# Fitting a minibinder to O-acyl-ADP-ribose deacylase 1

This site on O-acyl-ADP-ribose deacylase 1 poses a mixed chemical problem. Its strands offer backbone hydrogen bonds, its nonpolar side chains favor burial, and its charged groups need either water or a partner. A 72-residue minibinder meets it with helices and a C-terminal strand that runs between target strands.

Target sequence: MSAGIAAIFKKKFGGVQELLNQHKKTGDVAILKRETRYIYYLISKNKYFHKPTYDNLRKSLEAMKIHCLNNAVTHISMPKIGCGLDRLDWKKVSTMLEEVFEDTNIHITVYTL

Starting binder: MTAEELREMYRSMSKEELLREFEALIDAPIDNPLNVVAAQIALDVLAEKAAESGASDEEYSYISSYIVRVNN

The two are predicted to dock like this:
């Protein structure tokens, strides 16, 4: 067994190496800076058989909020985070989003297919 | 196309093909906001494949993360 997919992911797709160099842990956010935008990776767990906690998700969202405020971000776009593979309850996630960002003028748009 | 249909399409791709698709979605111009949904679905499927192949904890944490894009 090798680091096959991980090695290919790391080496051939440059954004992943940029993320790995940040050494972020659960409850934080890793950030890719692109020309006129940021892409946030909310770090929710480190093992596939773990379920993320709502506490760690909130910590990641607070970290993202701080970066947004420091960089004059006013509008963010996201899917229904945590509600796919991890099967988090969207009602709880959406309430958390409202609470974390209620003291800001940041507009959040949630997209679905 | 539904999210489940897209997920099944991504499941049928090889790991290498899906990684290439994910990178394209992440690097695409911000003019299609549904790309963030597709990118998350692709990353979810990559996490499934990585769990099968034994990725390290650090590598898995990035594969299993949630994607948010800024449109400023």
């Amino acid at each position: 067994m090798s680091a096959g997919i991980a090695a290919i992911f790391k080496k051939k797709f440059g954004g992943v190496q940029e993320l790995l160099n940040q050494h972020k842990k659960t409850g934080d956010v890793a950030i890719l800076k692109r020309e006129t935008r940021y892409i946030y990776y909310l770090i929710s767990k480190n093992k596939y058989f773990h379920k993320p906690t709502y506490d760690n998700l909130r910590k990641s969202l607070e970290a993202m909020k701080i970066h947004c405020l420091n960089n004059a971000v006013t509008h963010i776009s996201m899917p229904k985070i945590g509600c796919g593979l991890d099967r988090l309850d969207w009602k709880k996630v959406s309430t958390m989003l409202e609470e974390v960002f209620e003291d800001t003028n940041i507009h959040i748009t949630v997209y679905t297919l | 196309m539904t999210a489940e249909e897209l997920r099944e399409m991504y499941r049928s791709m090889s790991k290498e093909e899906l990684l290439r698709e994910f990178e394209a979605l992440i690097d695409a111009p911000i003019d299609n906001p549904l790309n963030v949904v597709a990118a998350q679905i692709a990353l979810d499927v990559l996490a499934e494949k990585a769990a099968e192949s034994g990725a390290s904890d650090e590598e898995y944490s990035y594969i299993s993360s949630y994607i948010v894009r800024v449109n400023n």

All structures and binding outcomes here are computed predictions, with no affinity experiments behind them. Each variant is compared with the parent, the best design up to that point. Edits always refer to the binder and come in pairs, so explanations are inferences.

## The terminal strand and helix 3

What does D57E + R69I do, in helix 4 and the strand? The modelled interaction gets stronger, and this variant becomes the parent. The longer E57 keeps the salt bridge to target K47. I69 retains the backbone hydrogen bond to target S77 and packs against target R37, where arginine had put two positive charges close together. Relieving that repulsion may help, although E57 could also be responsible.

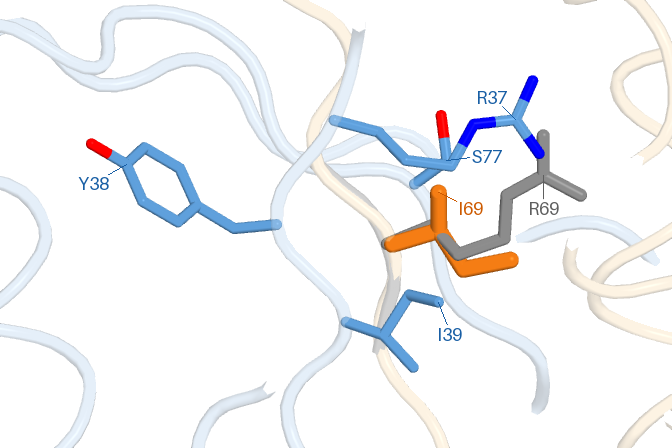
R69I beside target R37, Y38, I39 and S77, with the old side chain gray, the new one orange and target residues blue. In every panel, a dashed line is a polar contact in that particular model; the description keeps to bonds found in a majority of the models.

How does S61Y + S65A fare, in helix 4 and the following loop? It is expected to reduce affinity, so the parent stays. Y61 trades serine's contact with target N46 for one with target L20, while A65 still touches target Y41. Binder S64 loses its hydrogen bonds to target S44 and K45, suggesting that the larger ring or the missing hydroxyl disturbs this junction.

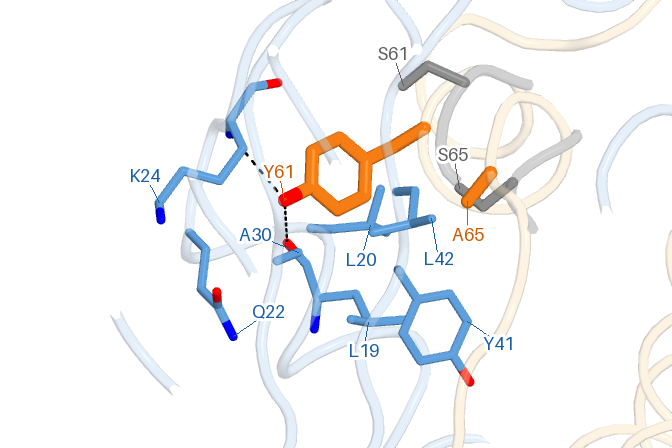
S61Y + S65A with target L19, L20, A30 and Y41.

What follows from L34E + I69R, which edits helix 3 and restores the arginine? The modelled interaction gets stronger, and both edits carry forward. E34 touches target L113 but gives up leucine's contact with target Y111. R69 packs against target I39 and again lies near the like-charged R37. Isoleucine is evidently unnecessary at 69. Glutamate may suit a partly exposed position 34, though no new salt bridge explains the gain.

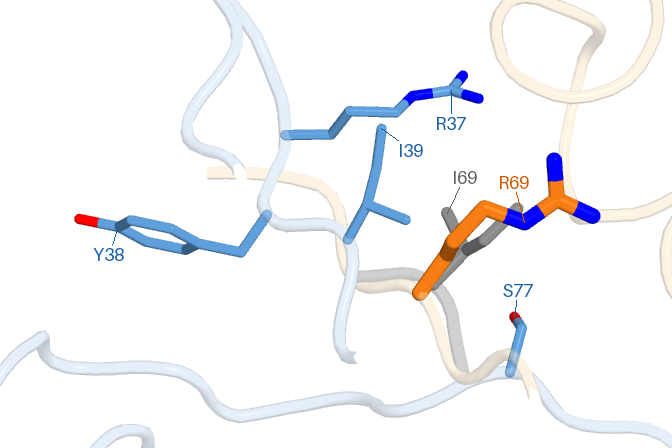
I69R with target R37, Y38, I39 and S77.

What happens with V36I + I63F, in helices 3 and 4? This pair is expected to enhance affinity and becomes the new parent. I36 meets the same target residues as valine, M78, P79 and Y111, with an extra carbon that may fill the space better. F63 reaches target V16, where isoleucine had no steady contact, and binder L19 now packs there too. Both edits plausibly bury more nonpolar surface.

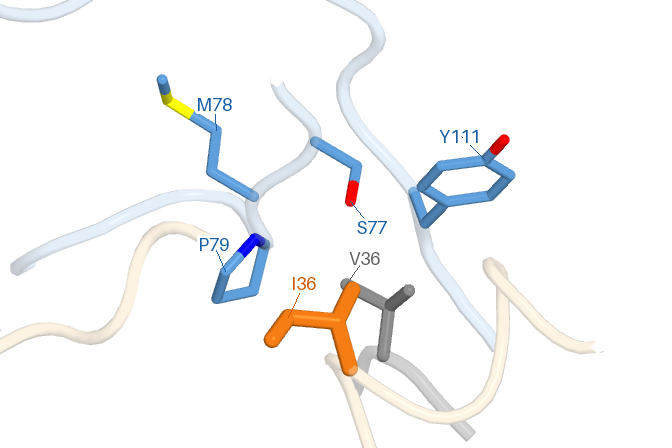
V36I with target S77, M78, P79 and Y111.

## Helix 4, the strand and their surroundings

What is the effect of A3P + Y66L, in helix 1 and the strand? The modelled interaction gets much weaker, and the parent is kept. P3 gains contact with target L113. L66 preserves the backbone pairing with target L42 but loses tyrosine's packing against target S44, L57 and D86, along with the hydrogen bond to D86. Leucine cannot replace that polar link, a likely cost, though proline may also disturb its helix.

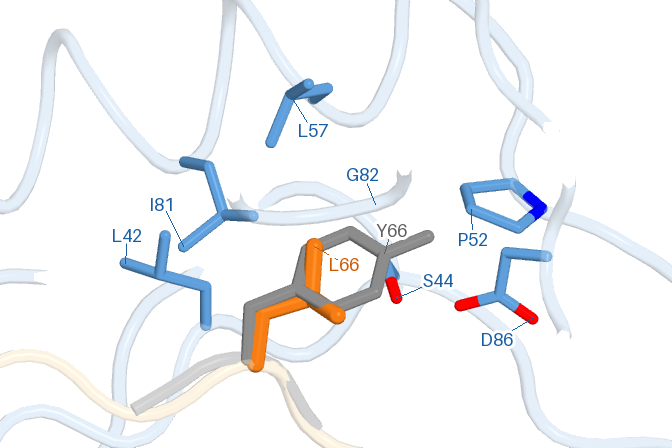
Y66L with target L42, S44, L57, I81, G82 and D86.

How about Y60R + N71Y, in helix 4 and the tail? The pair is expected to reduce affinity greatly and is dropped. Y60 lay along the target loop from K45 to Y48, whereas R60 touches only Y48 and brings positive charge toward a lysine-bearing surface. Y71 adds contacts with target R37 and T74 but loses asparagine's hydrogen bond to target S77. Either loss could outweigh the additions.

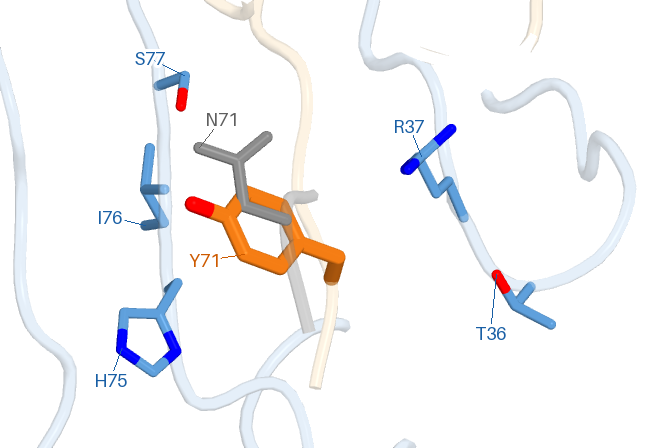
N71Y with target T36, R37, H75 and S77.

Where does I36V + E59D lead, shortening side chains in helices 3 and 4? The modelled interaction gets weaker, so the parent stands. V36 keeps the same target partners, and either acid at 59 only grazes the target. The result fits a preference for isoleucine's fuller packing at 36, but aspartate's lower helix propensity could contribute too.

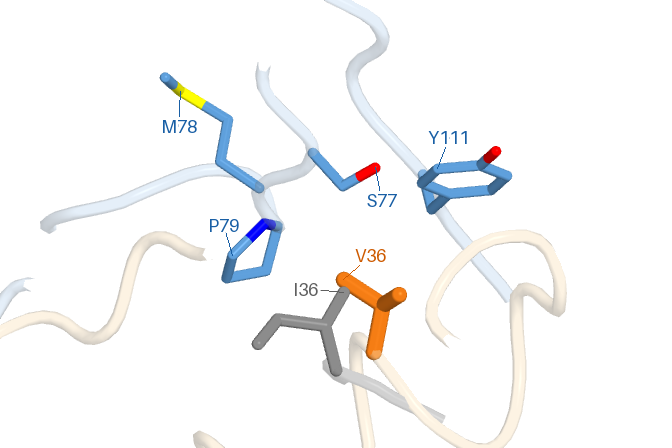
I36V with target M78, P79 and Y111.

What comes of E34L + E57Q, removing acids from helices 3 and 4? It is expected to reduce affinity, and neither edit is kept. L34 touches target L113 in place of Y111. Q57 packs against target N46 and K47, but its neutral amide cannot form the salt bridge to K47. That lost attraction is a plausible cause, as is the return to leucine.

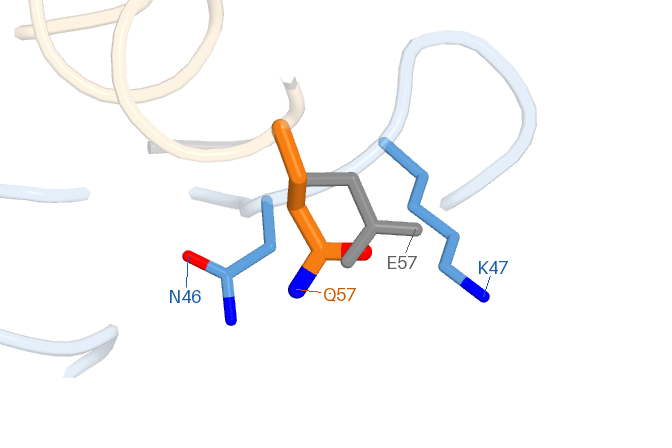
E57Q with target N46 and K47.

What does R7H + I67R do, in helix 1 and the strand? The modelled interaction gets weaker, leaving the parent in place. Position 7 goes from brushing target L85 to having no steady contact. R67 keeps packing against target Y41, adds a hydrogen bond to it and reaches target I39. However, binder I26 loses I39 and binder A28 loses its backbone bond to target R37, so the long arginine may displace useful neighbors.

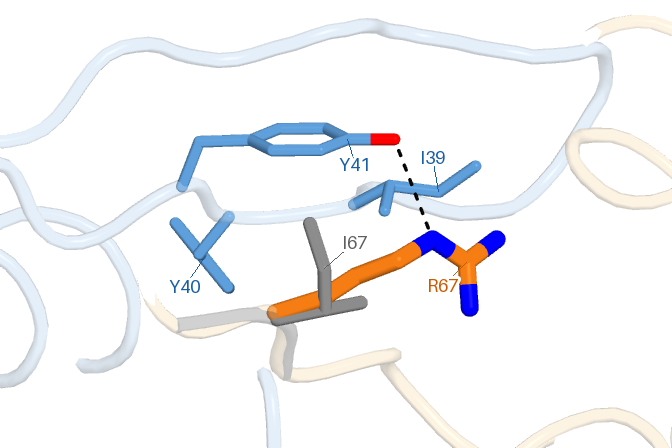
I67R with target I39, Y40 and Y41.

How does Q40L + R69F perform, in helix 3 and the strand? A large reduction in affinity is expected, and the variant is set aside. L40 adds target L113 to its contact with P79. F69 removes the charge beside target R37 and packs against target I39. Meanwhile, binder I36 loses target M78 and P79. The added hydrophobic groups may unsettle existing packing, and removing the like charge clearly does not guarantee a gain.

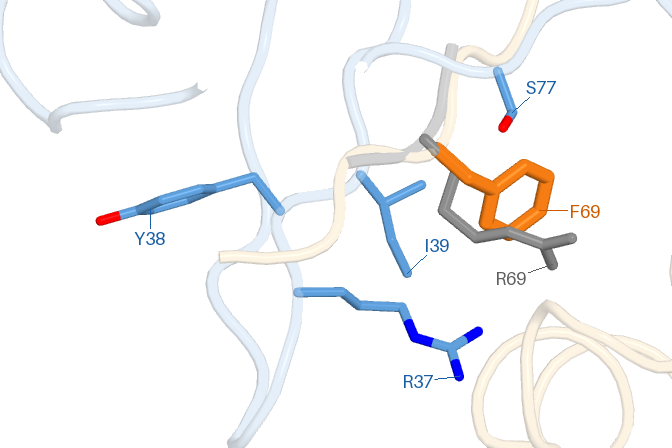
R69F with target R37, Y38, I39 and S77.

What about A28Y + Y66N, in the loop after helix 2 and the strand? The modelled interaction is essentially unchanged, and the parent is retained. Y28 loses alanine's backbone bond to target R37. N66 packs less widely than tyrosine, yet keeps the hydrogen bond to target D86 and adds one to the backbone of target G82. Set beside the leucine variant, this suggests that hydrogen bonding matters more here than ring size, although the accompanying edits differ.

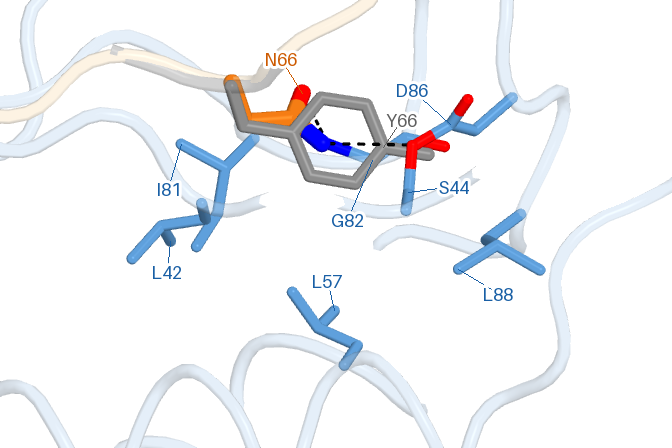
Y66N with target L42, I81, G82 and D86.

## The helical flanks and strand contacts

What results from D27E + E34L, in helices 2 and 3? The pair is expected to reduce affinity and is not carried forward. E27 forms a salt bridge with target R34, which aspartate scarcely reached, and binder L34 packs against target Y111 and L113. These gains do not explain the outcome. Both variants restoring L34 also lose the contact between binder I36 and target P79, hinting that leucine shifts helix 3 unfavorably.

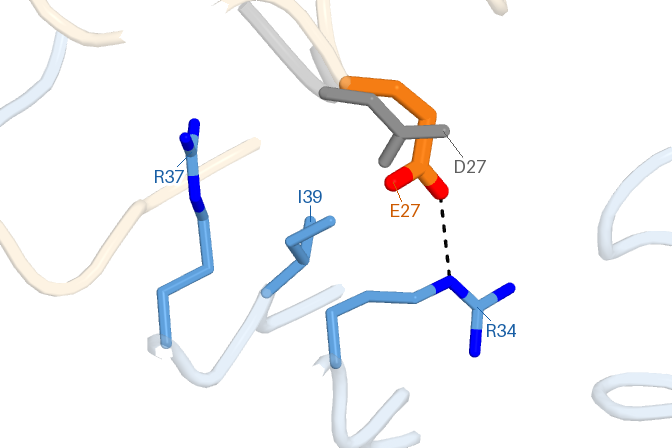
D27E with target R34, R37 and I39.

What happens with P33I + S61G, in helices 3 and 4? The modelled interaction gets weaker, so the parent remains. I33 packs against target Y111 just as proline did. G61 loses serine's packing against target N46, and glycine's flexibility may loosen the helix. Replacing proline near the start of helix 3 could carry its own cost.

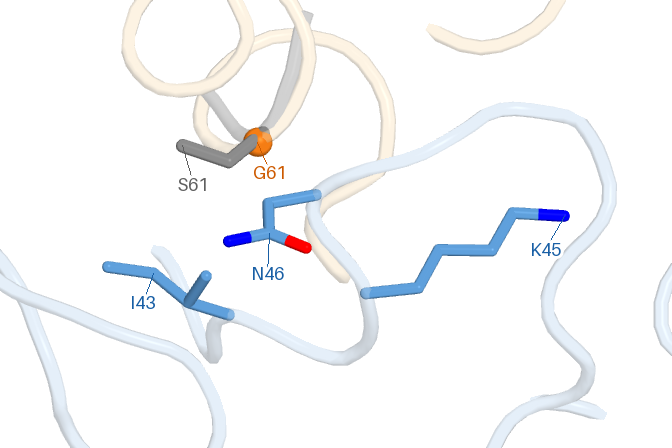
S61G with target I43, K45 and N46.

How does E48F + V68M fare, in helix 3 and the strand? It is expected to reduce affinity and is discarded. F48 finds no steady partner, where glutamate skimmed target L85. M68 reaches target L61 but stops packing against target Y40, and binder N71 loses its backbone pairing with target H75. Compact, branched valine probably seats the strand better, though an unpartnered phenylalanine may also hurt.

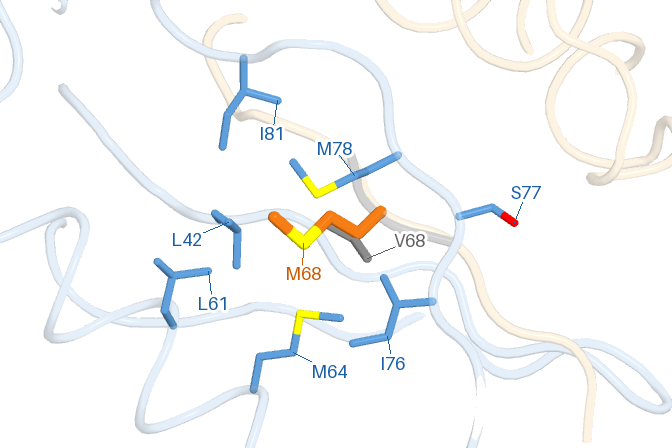
V68M with target L42, L61, M64, I76 and M78.

What does E23H + E59I change, in helices 2 and 4? Expected affinity stays about the same, as does the choice of parent. H23, like glutamate, makes only glancing contact near target G15. I59 packs against target L20, which glutamate merely brushed. Both positions seem peripheral enough to tolerate different chemistry.

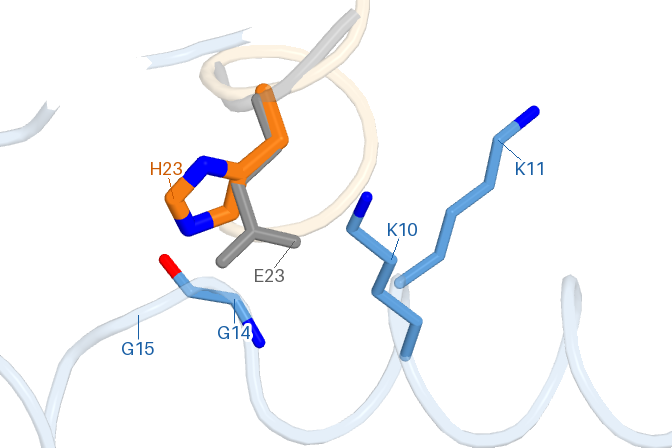
E23H with target K10, K11, G14 and G15.

What is the outcome of A51I + S61Y, in helices 3 and 4? The modelled interaction gets weaker, and the parent is kept. I51 loses alanine's contact with target Y48, while Y61 moves from target N46 to I43. The salt bridge between binder E57 and target K47 also disappears. Every replacement tried at 61 loses the packing against N46, suggesting that serine is the appropriate size, though none was tried alone.

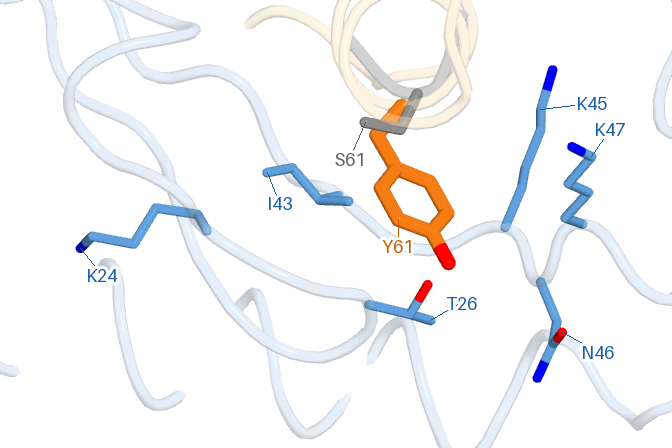
S61Y with target K24, I43, K45, N46 and K47.

What follows from L43G + S65N, in helix 3 and the loop before the strand? The modelled interaction gets far weaker, and neither edit is adopted. Binder L43 and S65 both packed against target Y41. G43 has no steady contact, and N65 only grazes target S44 and K45. Contacts also shift along helices 2 and 4, so uncovering Y41 or destabilizing helix 3 may reposition the binder.

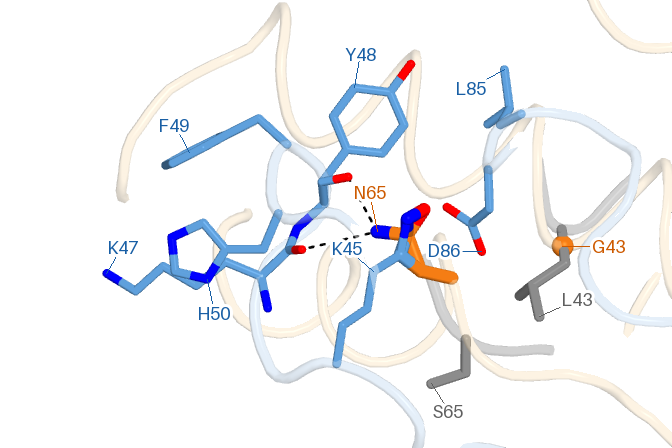
L43G + S65N with the old binder overlaid on the new pose, near target K45, K47, Y48, L85 and D86.

## The whole interface

The best design is the V36I + I63F variant, which carries L34E + V36I + D57E + I63F relative to the start. Its modelled interaction is far stronger than the starting binder's, and its interface is predicted with confidence.

Final binder: MTAEELREMYRSMSKEELLREFEALIDAPIDNPENIVAAQIALDVLAEKAAESGASEEEYSYFSSYIVRVNN

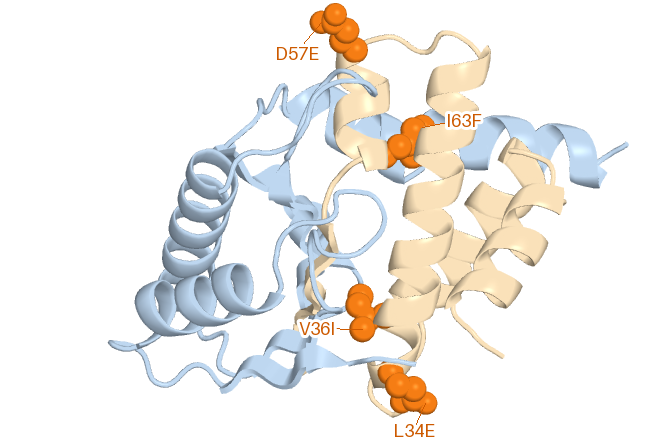
The final complex, with the target pale blue, the binder pale orange and side chains that differ from the start as orange spheres.

The predictions favor a binder strand whose residues 66 and 68–71 make backbone bonds with target L42, Y40, S77, Y38 and H75. Position 66 appears to need a hydrogen-bond donor for target D86, either tyrosine or asparagine, and 68 suits compact valine. Arginine is acceptable at 69 despite the nearby target R37.

Around the strand, they favor nonpolar packing from binder I36 against target M78, P79 and Y111, from F63 against target V16, and from L43 and I67 against target Y41. The target's K45–Y48 loop suits an acid at binder 57, an aromatic ring at 60 and serine at 61. Glutamate is preferred to leucine at binder 34.

With the caution that no edit was tried alone, the predictions argue against glycine at helical contacts, bulkier residues at 61 and 65, leucine at 66, and new contacts that displace established packing or backbone bonds.